# A nanobody against a conserved domain protein from Gammaproteobacteria

The target was a conserved domain protein from Gammaproteobacteria, or possibly one domain of it.

Target sequence: MYTALPVRHPFRNKRPMMTGREGVTRYRLIFTPGPLPHPDLIRELNAWRSIIRMLGLNGCDPQRYGGLAYGNVSLRLPDGGIRFLISGTQTGGRMHLTADDYCEVHGFDLETNRLEARGPIPPSSEALTHAAVYRADPAWHCVMHAHSPEIWRHAGTLGLRTTAPEIEYGTPAMALAVAALATKPGVPLIAMLGHSDGVIAYGGTVDATARILITYLAEALQLDDSSTAGQPATTP

Starting nanobody, numbered sequentially rather than by an antibody scheme: QLQLVESGGGLVQAGGSMRLSCAASGTITDFLMGWHRQAPGKQRELVAKIYGDYASYDDSVKGRFTISRDNTKNTVYLQMNSLKVEDTAVYYCAAIDIDDVDRIYWGQGTQVTVSS

Structure prediction before any mutation:
Amino acid sequence: MYTALPVRHPFRNKRPMMTGREGVTRYRLIFTPGPLPHPDLIRELNAWRSIIRMLGLNGCDPQRYGGLAYGNVSLRLPDGGIRFLISGTQTGGRMHLTADDYCEVHGFDLETNRLEARGPIPPSSEALTHAAVYRADPAWHCVMHAHSPEIWRHAGTLGLRTTAPEIEYGTPAMALAVAALATKPGVPLIAMLGHSDGVIAYGGTVDATARILITYLAEALQLDDSSTAGQPATTP
Amino acid sequence: QLQLVESGGGLVQAGGSMRLSCAASGTITDFLMGWHRQAPGKQRELVAKIYGDYASYDDSVKGRFTISRDNTKNTVYLQMNSLKVEDTAVYYCAAIDIDDVDRIYWGQGTQVTVSS
Repeated sequence: MYTALPVRHPFRNKRPMMTGREGVTRYRLIFTPGPLPHPDLIRELNAWRSIIRMLGLNGCDPQRYGGLAYGNVSLRLPDGGIRFLISGTQTGGRMHLTADDYCEVHGFDLETNRLEARGPIPPSSEALTHAAVYRADPAWHCVMHAHSPEIWRHAGTLGLRTTAPEIEYGTPAMALAVAALATKPGVPLIAMLGHSDGVIAYGGTVDATARILITYLAEALQLDDSSTAGQPATTP
Repeated sequence: QLQLVESGGGLVQAGGSMRLSCAASGTITDFLMGWHRQAPGKQRELVAKIYGDYASYDDSVKGRFTISRDNTKNTVYLQMNSLKVEDTAVYYCAAIDIDDVDRIYWGQGTQVTVSS
């Protein structure tokens, strides 16, 4: 009897995963309608998120990931606790967000697979993974999840920490794996090997978090260029 | 398996008004409901969304369009006033279940054509 847990054997053909099903949310969301966050709280986050979107690290492409919007960003609230603001579902493709594209997560439990949120829009399906970073260390004030084939395929050479390929996005297993990695010293950028092209950056400030993504994108592009450096230059 | 059916589109002169309706096959109380549009040669874009009592709008339509919902009829509306030629598009109703936010339900679309 295998039905005591909501665990279903991973089923094929899902969009963001080499191994998982697209659209399967593995955490229980308790969500209520509520007011938008104060715009001042997300002004800097939105400015950097717009740059991340211009670079294609957040986006929406009908030919990729099943046409779903990808990428999400969050900011810890300045109350000294675990509350954070996160971009809402399906917002990754928009060039510019406003405060009504964010909601507040005010409670979560990684071990019981639960997340509590309130706002004008439901949170990203990856909100529990953001929560995992914030639980791992109070120093982390910003989390940015992006898709970069460039960074992702070079994760080993770039020395990034990685989650195992069998761990699907949006699951409690992904959140726990990210939490474990985010407690360790090192570059605050994780490649999620079970989540095609998926990377997650975190930092003490919005600025620092966005710059990690941009810096490592540039590093990855250098590796792509040098991987072709030995090709014979000539053939007419 | 929520099904959405749009109605109310057609031809209207610039400056005119039109109301779109989106009938859902089931309860929409806990859904984020929205209207998107796709003009020829452009990507589909969000026009308006509503969750509970909280509505928001793209800047290009703010002040002219109003989204509303009637949960007892499982229906969402888009009141479009002061229509412009650039509002010409296929308009799609969308729904997202808060329990499965990566799944988007789409209607078939209804054409809105604004003539000068």

All structures and binding effects described here were predicted by computation, and none was measured.

## The contacts with D100, T89 and Q90

Round 1 made the swap S56H in CDR2 of the starting design, where the serine rested against target D100. Compared with the running best, its predicted binding was far worse. No reliable pose emerged, so I can only infer that the spot had too little room for an imidazole ring.

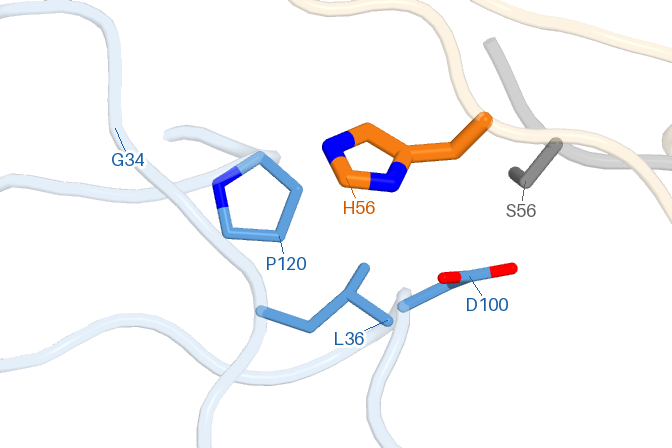
S56H near target G34, L36, D100 and P120, with the old side chain gray, the new one orange and target residues blue. Here and below, any dashes link polar atoms that lie close in one sampled model; the description keeps to bonds found in a majority of the models.

Round 2 tried I104L in CDR3, at an isoleucine lying against target Q90. It likely tied with the running best on predicted binding, and isoleucine stayed. The pose shifted, but leucine still met Q90, suggesting that either branching pattern could serve.

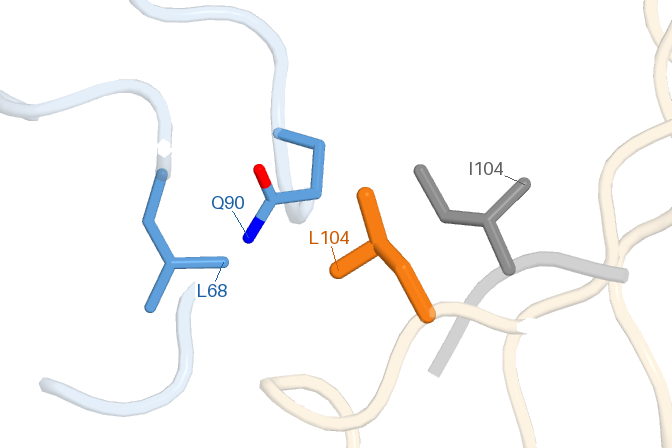
I104L beside target L68 and Q90.

In round 3, V101N replaced a CDR3 valine that touched target T89, P122 and S125 and made a backbone hydrogen bond to T89. My read of the prediction was a large loss in affinity. The nanobody could not be placed with confidence, perhaps because a polar amide is costly to bury where a hydrocarbon had fitted.

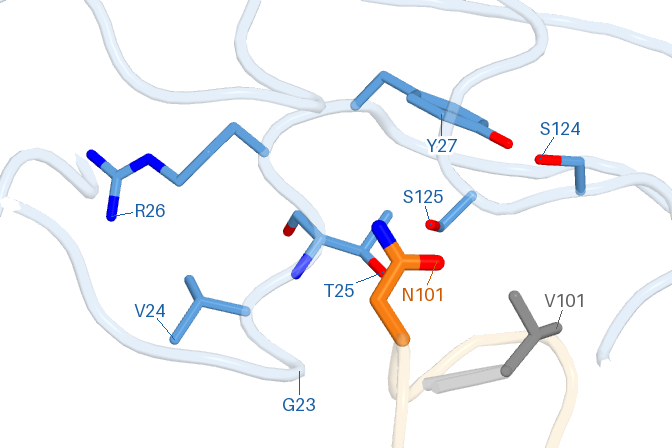
V101N laid onto the earlier design's pose, near target T25, Y27, S124 and S125.

Round 4 made I96L, at a CDR3 residue packed against target T89 and Q90. Interaction with the target was predicted to be strongly disfavoured, and no convincing complex formed. Since the two residues are isomers, the isoleucine's beta-branched shape probably mattered.

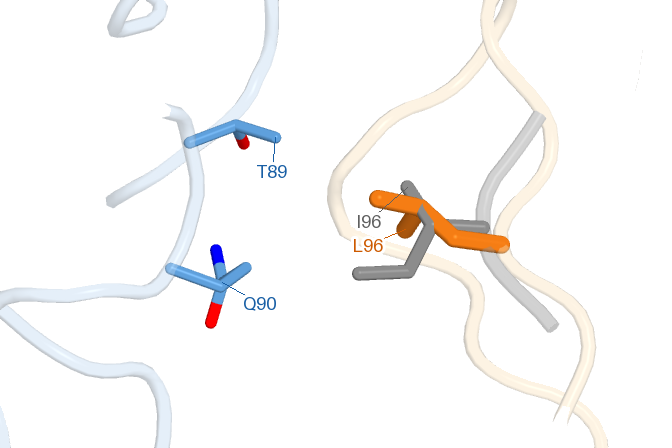
I96L beside target T89 and Q90.

## Charged positions and the Q90 contact

Round 5 brought K49M to CDR2. The lysine formed a salt bridge with target D101 and leaned on I121, while sitting near the like charge of R94. Set against the running best, computed binding was far worse. There was no dependable pose, but losing the salt bridge presumably cost more than relieving the repulsion saved.

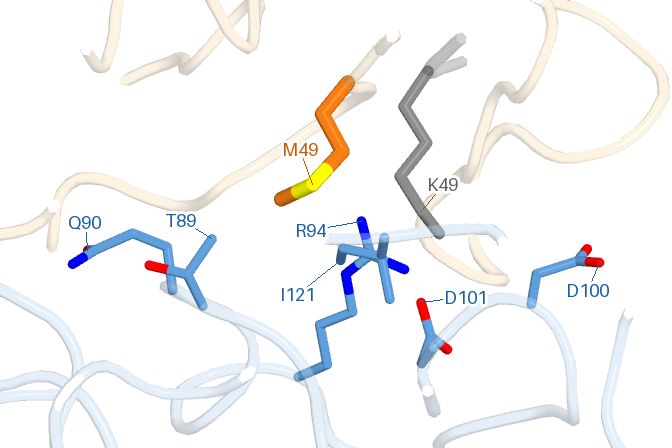
K49M among target R94, D100, D101 and I121.

Round 6 tried D99S, at a CDR3 aspartate that only grazed target L29. It likely lost heavily on predicted binding, leaving no trustworthy pose. So slight a contact did not explain the result, though the aspartate may have helped shape its own loop or supplied a useful charge.

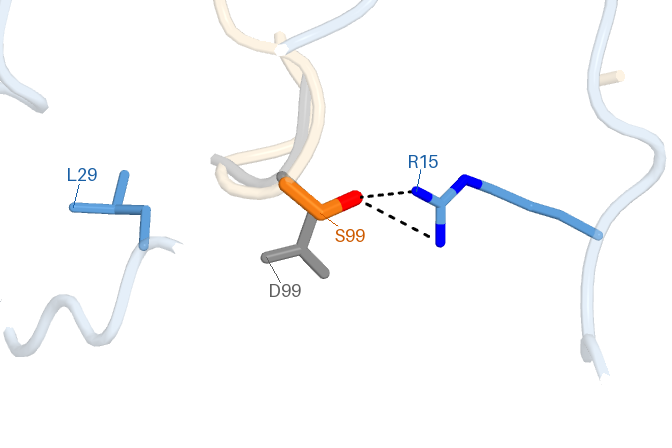
D99S near target R15 and L29.

Round 7 returned to the isoleucine on target Q90 with I104S. I read this as probably a large drop in modelled affinity. The binding mode became uncertain. Given that leucine had been tolerated, the position seemed to need nonpolar bulk that serine lacks.

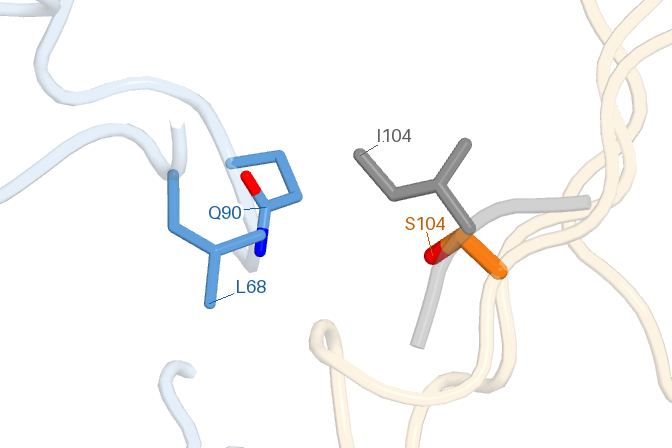
I104S laid onto the earlier design's pose, beside target L68 and Q90.

In round 8, K49Y put an aromatic ring in place of the lysine paired with target D101. Binding was expected to be strongly disfavoured, and again no clear pose appeared. Both neutral replacements had now fared badly, which pointed to the positive charge as what this position supplied.

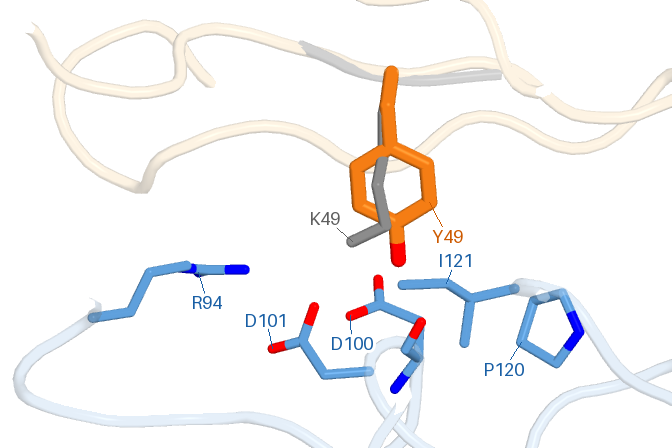
K49Y laid onto the earlier design's pose, near target R94, D100, D101 and I121.

Round 9 made D102N in CDR3, where the aspartate hydrogen-bonded to target S125 and Y169. Its predicted binding was judged far worse than the running best's. With no reliable geometry to inspect, my guess is that those hydroxyls preferred a charged acceptor to a neutral amide of similar shape.

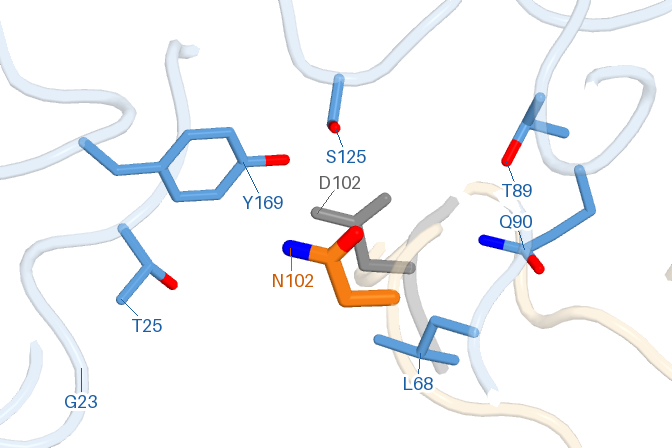
D102N near target L68, T89, S125 and Y169.

## The CDR2 tyrosines over P33

Round 10 tried Y51R, replacing a ring that lay against F31 and P33 on a target strand. In the prediction it lost to the running best by a wide margin. No credible complex resulted, plausibly because this nonpolar patch offered little to compensate a buried guanidinium.

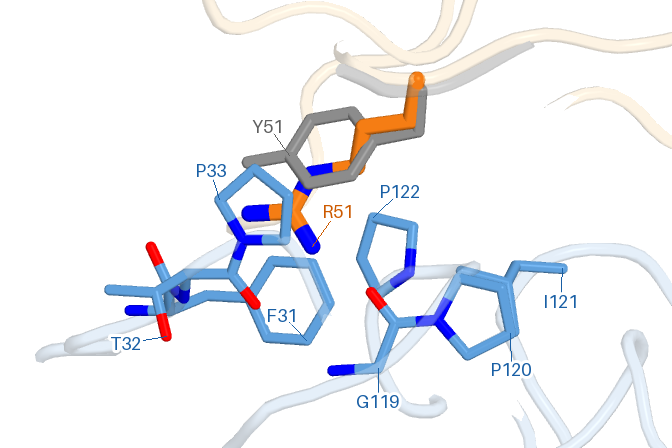
Y51R laid onto the earlier design's pose, near target F31, P33, P120 and P122.

Round 11 made Y54Q, at a tyrosine covering target P33, G34, P35 and P120. My reading was a steep fall in computed affinity. The pose was unresolved. Prolines and glycine backbone pack well against an aromatic face, which a flexible glutamine probably could not imitate.

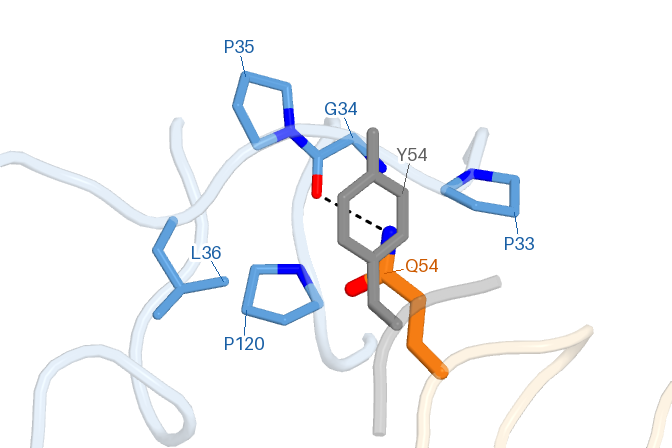
Y54Q beside target P33, G34, P35 and P120.

## Around P120 and P122

Round 12 made V101L, still on the starting design, at the valine touching target T89, P122 and S125. Interaction was predicted to be strongly favoured, and this became the running best. Leucine kept that packing, and the position's backbone hydrogen bonding now reached target T25 and Q90 as well as T89. Unlike asparagine, the longer nonpolar side chain apparently seated the loop so that its backbone could engage more fully.

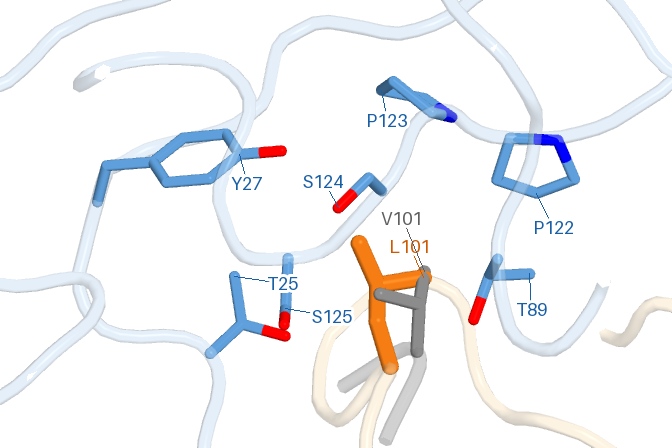
V101L among target T25, Y27, T89, P122 and S125.

Round 13 added Y51M to the V101L design, in which the tyrosine touched target F31, P33 and P122. Against the running best, its modelled binding was judged far better, and both swaps were carried forward. Methionine held those contacts and also reached P120. Elsewhere, binder I98 regained a contact with target F31 that the starting design had shown, and binder K49 no longer sat close to target R94. A flexible, uncharged chain probably followed this nonpolar surface better than a rigid ring or a charged arginine could.

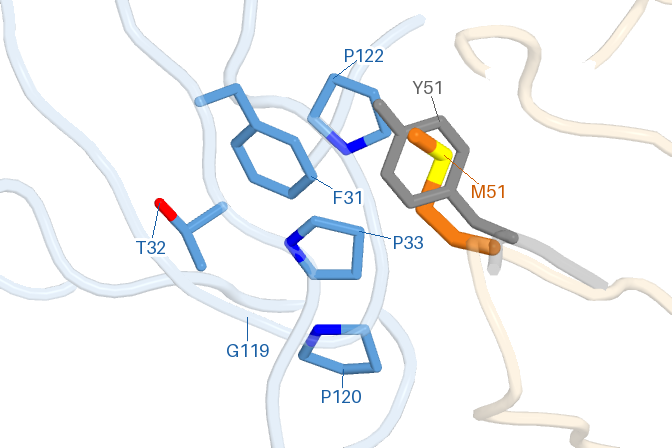
Y51M among target F31, P33, P120 and P122.

Round 14 tried Y54T, at the ring still spanning target P33, G34, P35 and P120. It likely lost on predicted binding, so tyrosine stayed. Threonine reached only P120. Together with the glutamine result, this suggested that the patch needed a broad, flat side chain.

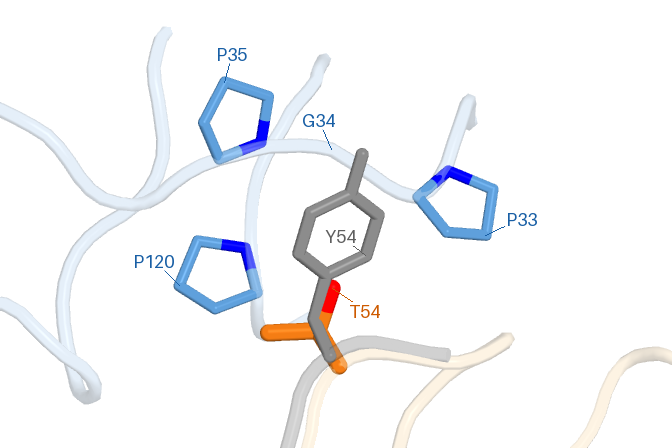
Y54T beside target P33, G34, P35 and P120.

Round 15 made I98V in CDR3, trimming an isoleucine that rested on target F31 and P122. I saw probably no real difference in predicted affinity, and the running best was unchanged. The pose shifted, with valine only brushing target L29, F31 and P122, so close packing here seemed to contribute little.

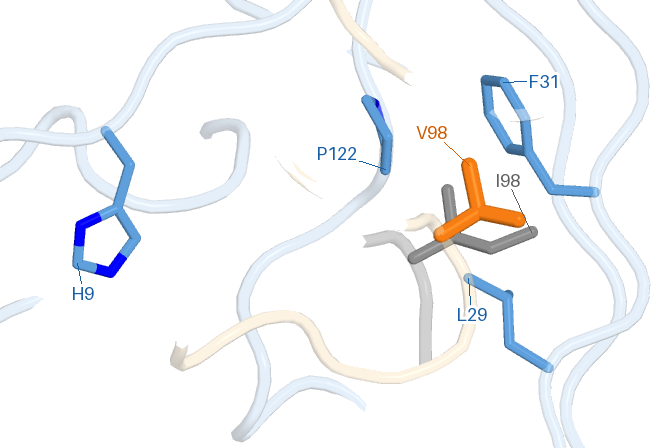
I98V near target H9, L29, F31 and P122.

## CDR3 along the T89 loop

Round 16 tried L101D. By then the leucine contacted target T25, L29, T89, P122 and S125, with backbone hydrogen bonds to T25, T89 and Q90. Interaction was computed to be disfavoured, and leucine was retained. In a shifted pose, aspartate touched and hydrogen-bonded to T89 and kept the backbone bond to Q90, but gave up the other packing. Binder I96 also lost target T89, while binder D102 lost its contact with target L68 and its bond to S125. As with asparagine, a polar group seemed unable to anchor the loop.

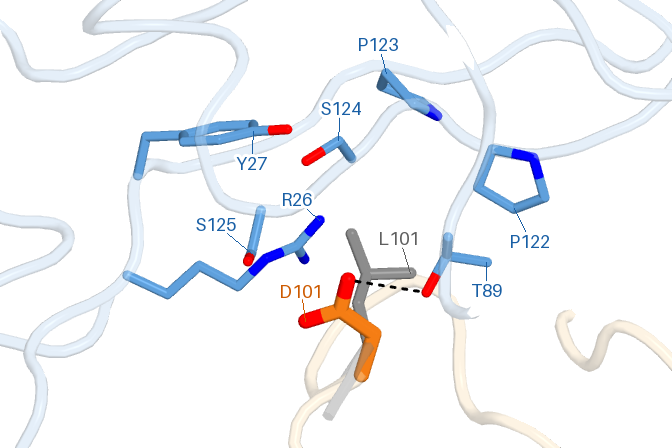
Binder L101D near target Y27, T89, P122 and S125.

Round 17 made I96Y, at the isoleucine on target T89 and Q90. Its predicted binding was worse than the running best's, and the swap was dropped. Tyrosine kept only Q90, while binder I98 came off target F31 and binder L101 came off P122. The ring probably displaced its neighbours, consistent with the sensitivity to shape seen with leucine here.

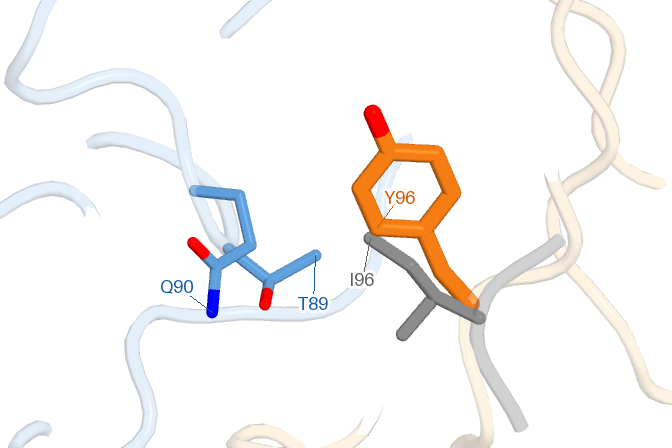
I96Y beside target T89 and Q90.

## The whole interface

The best design overall was Y51M+V101L. It had a confidently modelled interface and was predicted to bind far better than the start.

Final sequence: QLQLVESGGGLVQAGGSMRLSCAASGTITDFLMGWHRQAPGKQRELVAKIMGDYASYDDSVKGRFTISRDNTKNTVYLQMNSLKVEDTAVYYCAAIDIDDLDRIYWGQGTQVTVSS

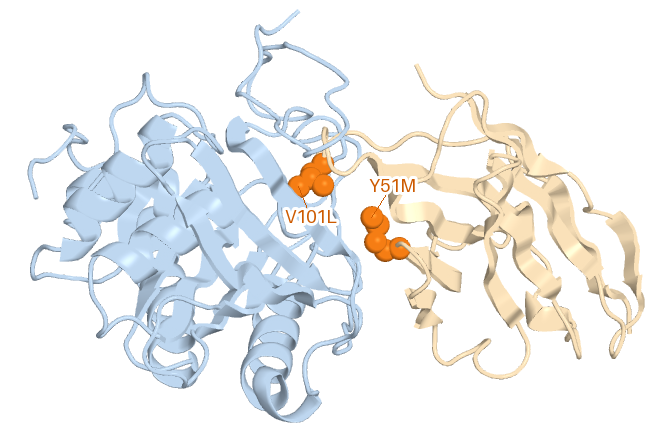
The final complex, with the target pale blue, the binder pale orange and the side chains changed by Y51M+V101L as orange spheres.

The predictions favoured well-fitted nonpolar side chains at two binder positions: methionine at 51, against target F31, P33, P120 and P122, and leucine at 101, where packing came with backbone hydrogen bonds to target T25, T89 and Q90. Around these they favoured keeping aromatic Y54 on the target's proline-rich patch, beta-branched I96 on T89 and Q90, positive K49 opposite target D101, and negative D102 at the hydroxyls of target S125 and Y169. The binder's small S56 and acidic D99 were also best left alone, though each was tested with only one swap.

There was some latitude at binder positions 104, which accepted leucine, and 98, which accepted valine. What the predictions argued against was putting a charge at 51, making 101 or 104 polar, neutralising 49 or 102, removing the ring at 54, adding bulk at 56, or altering the shape at 96.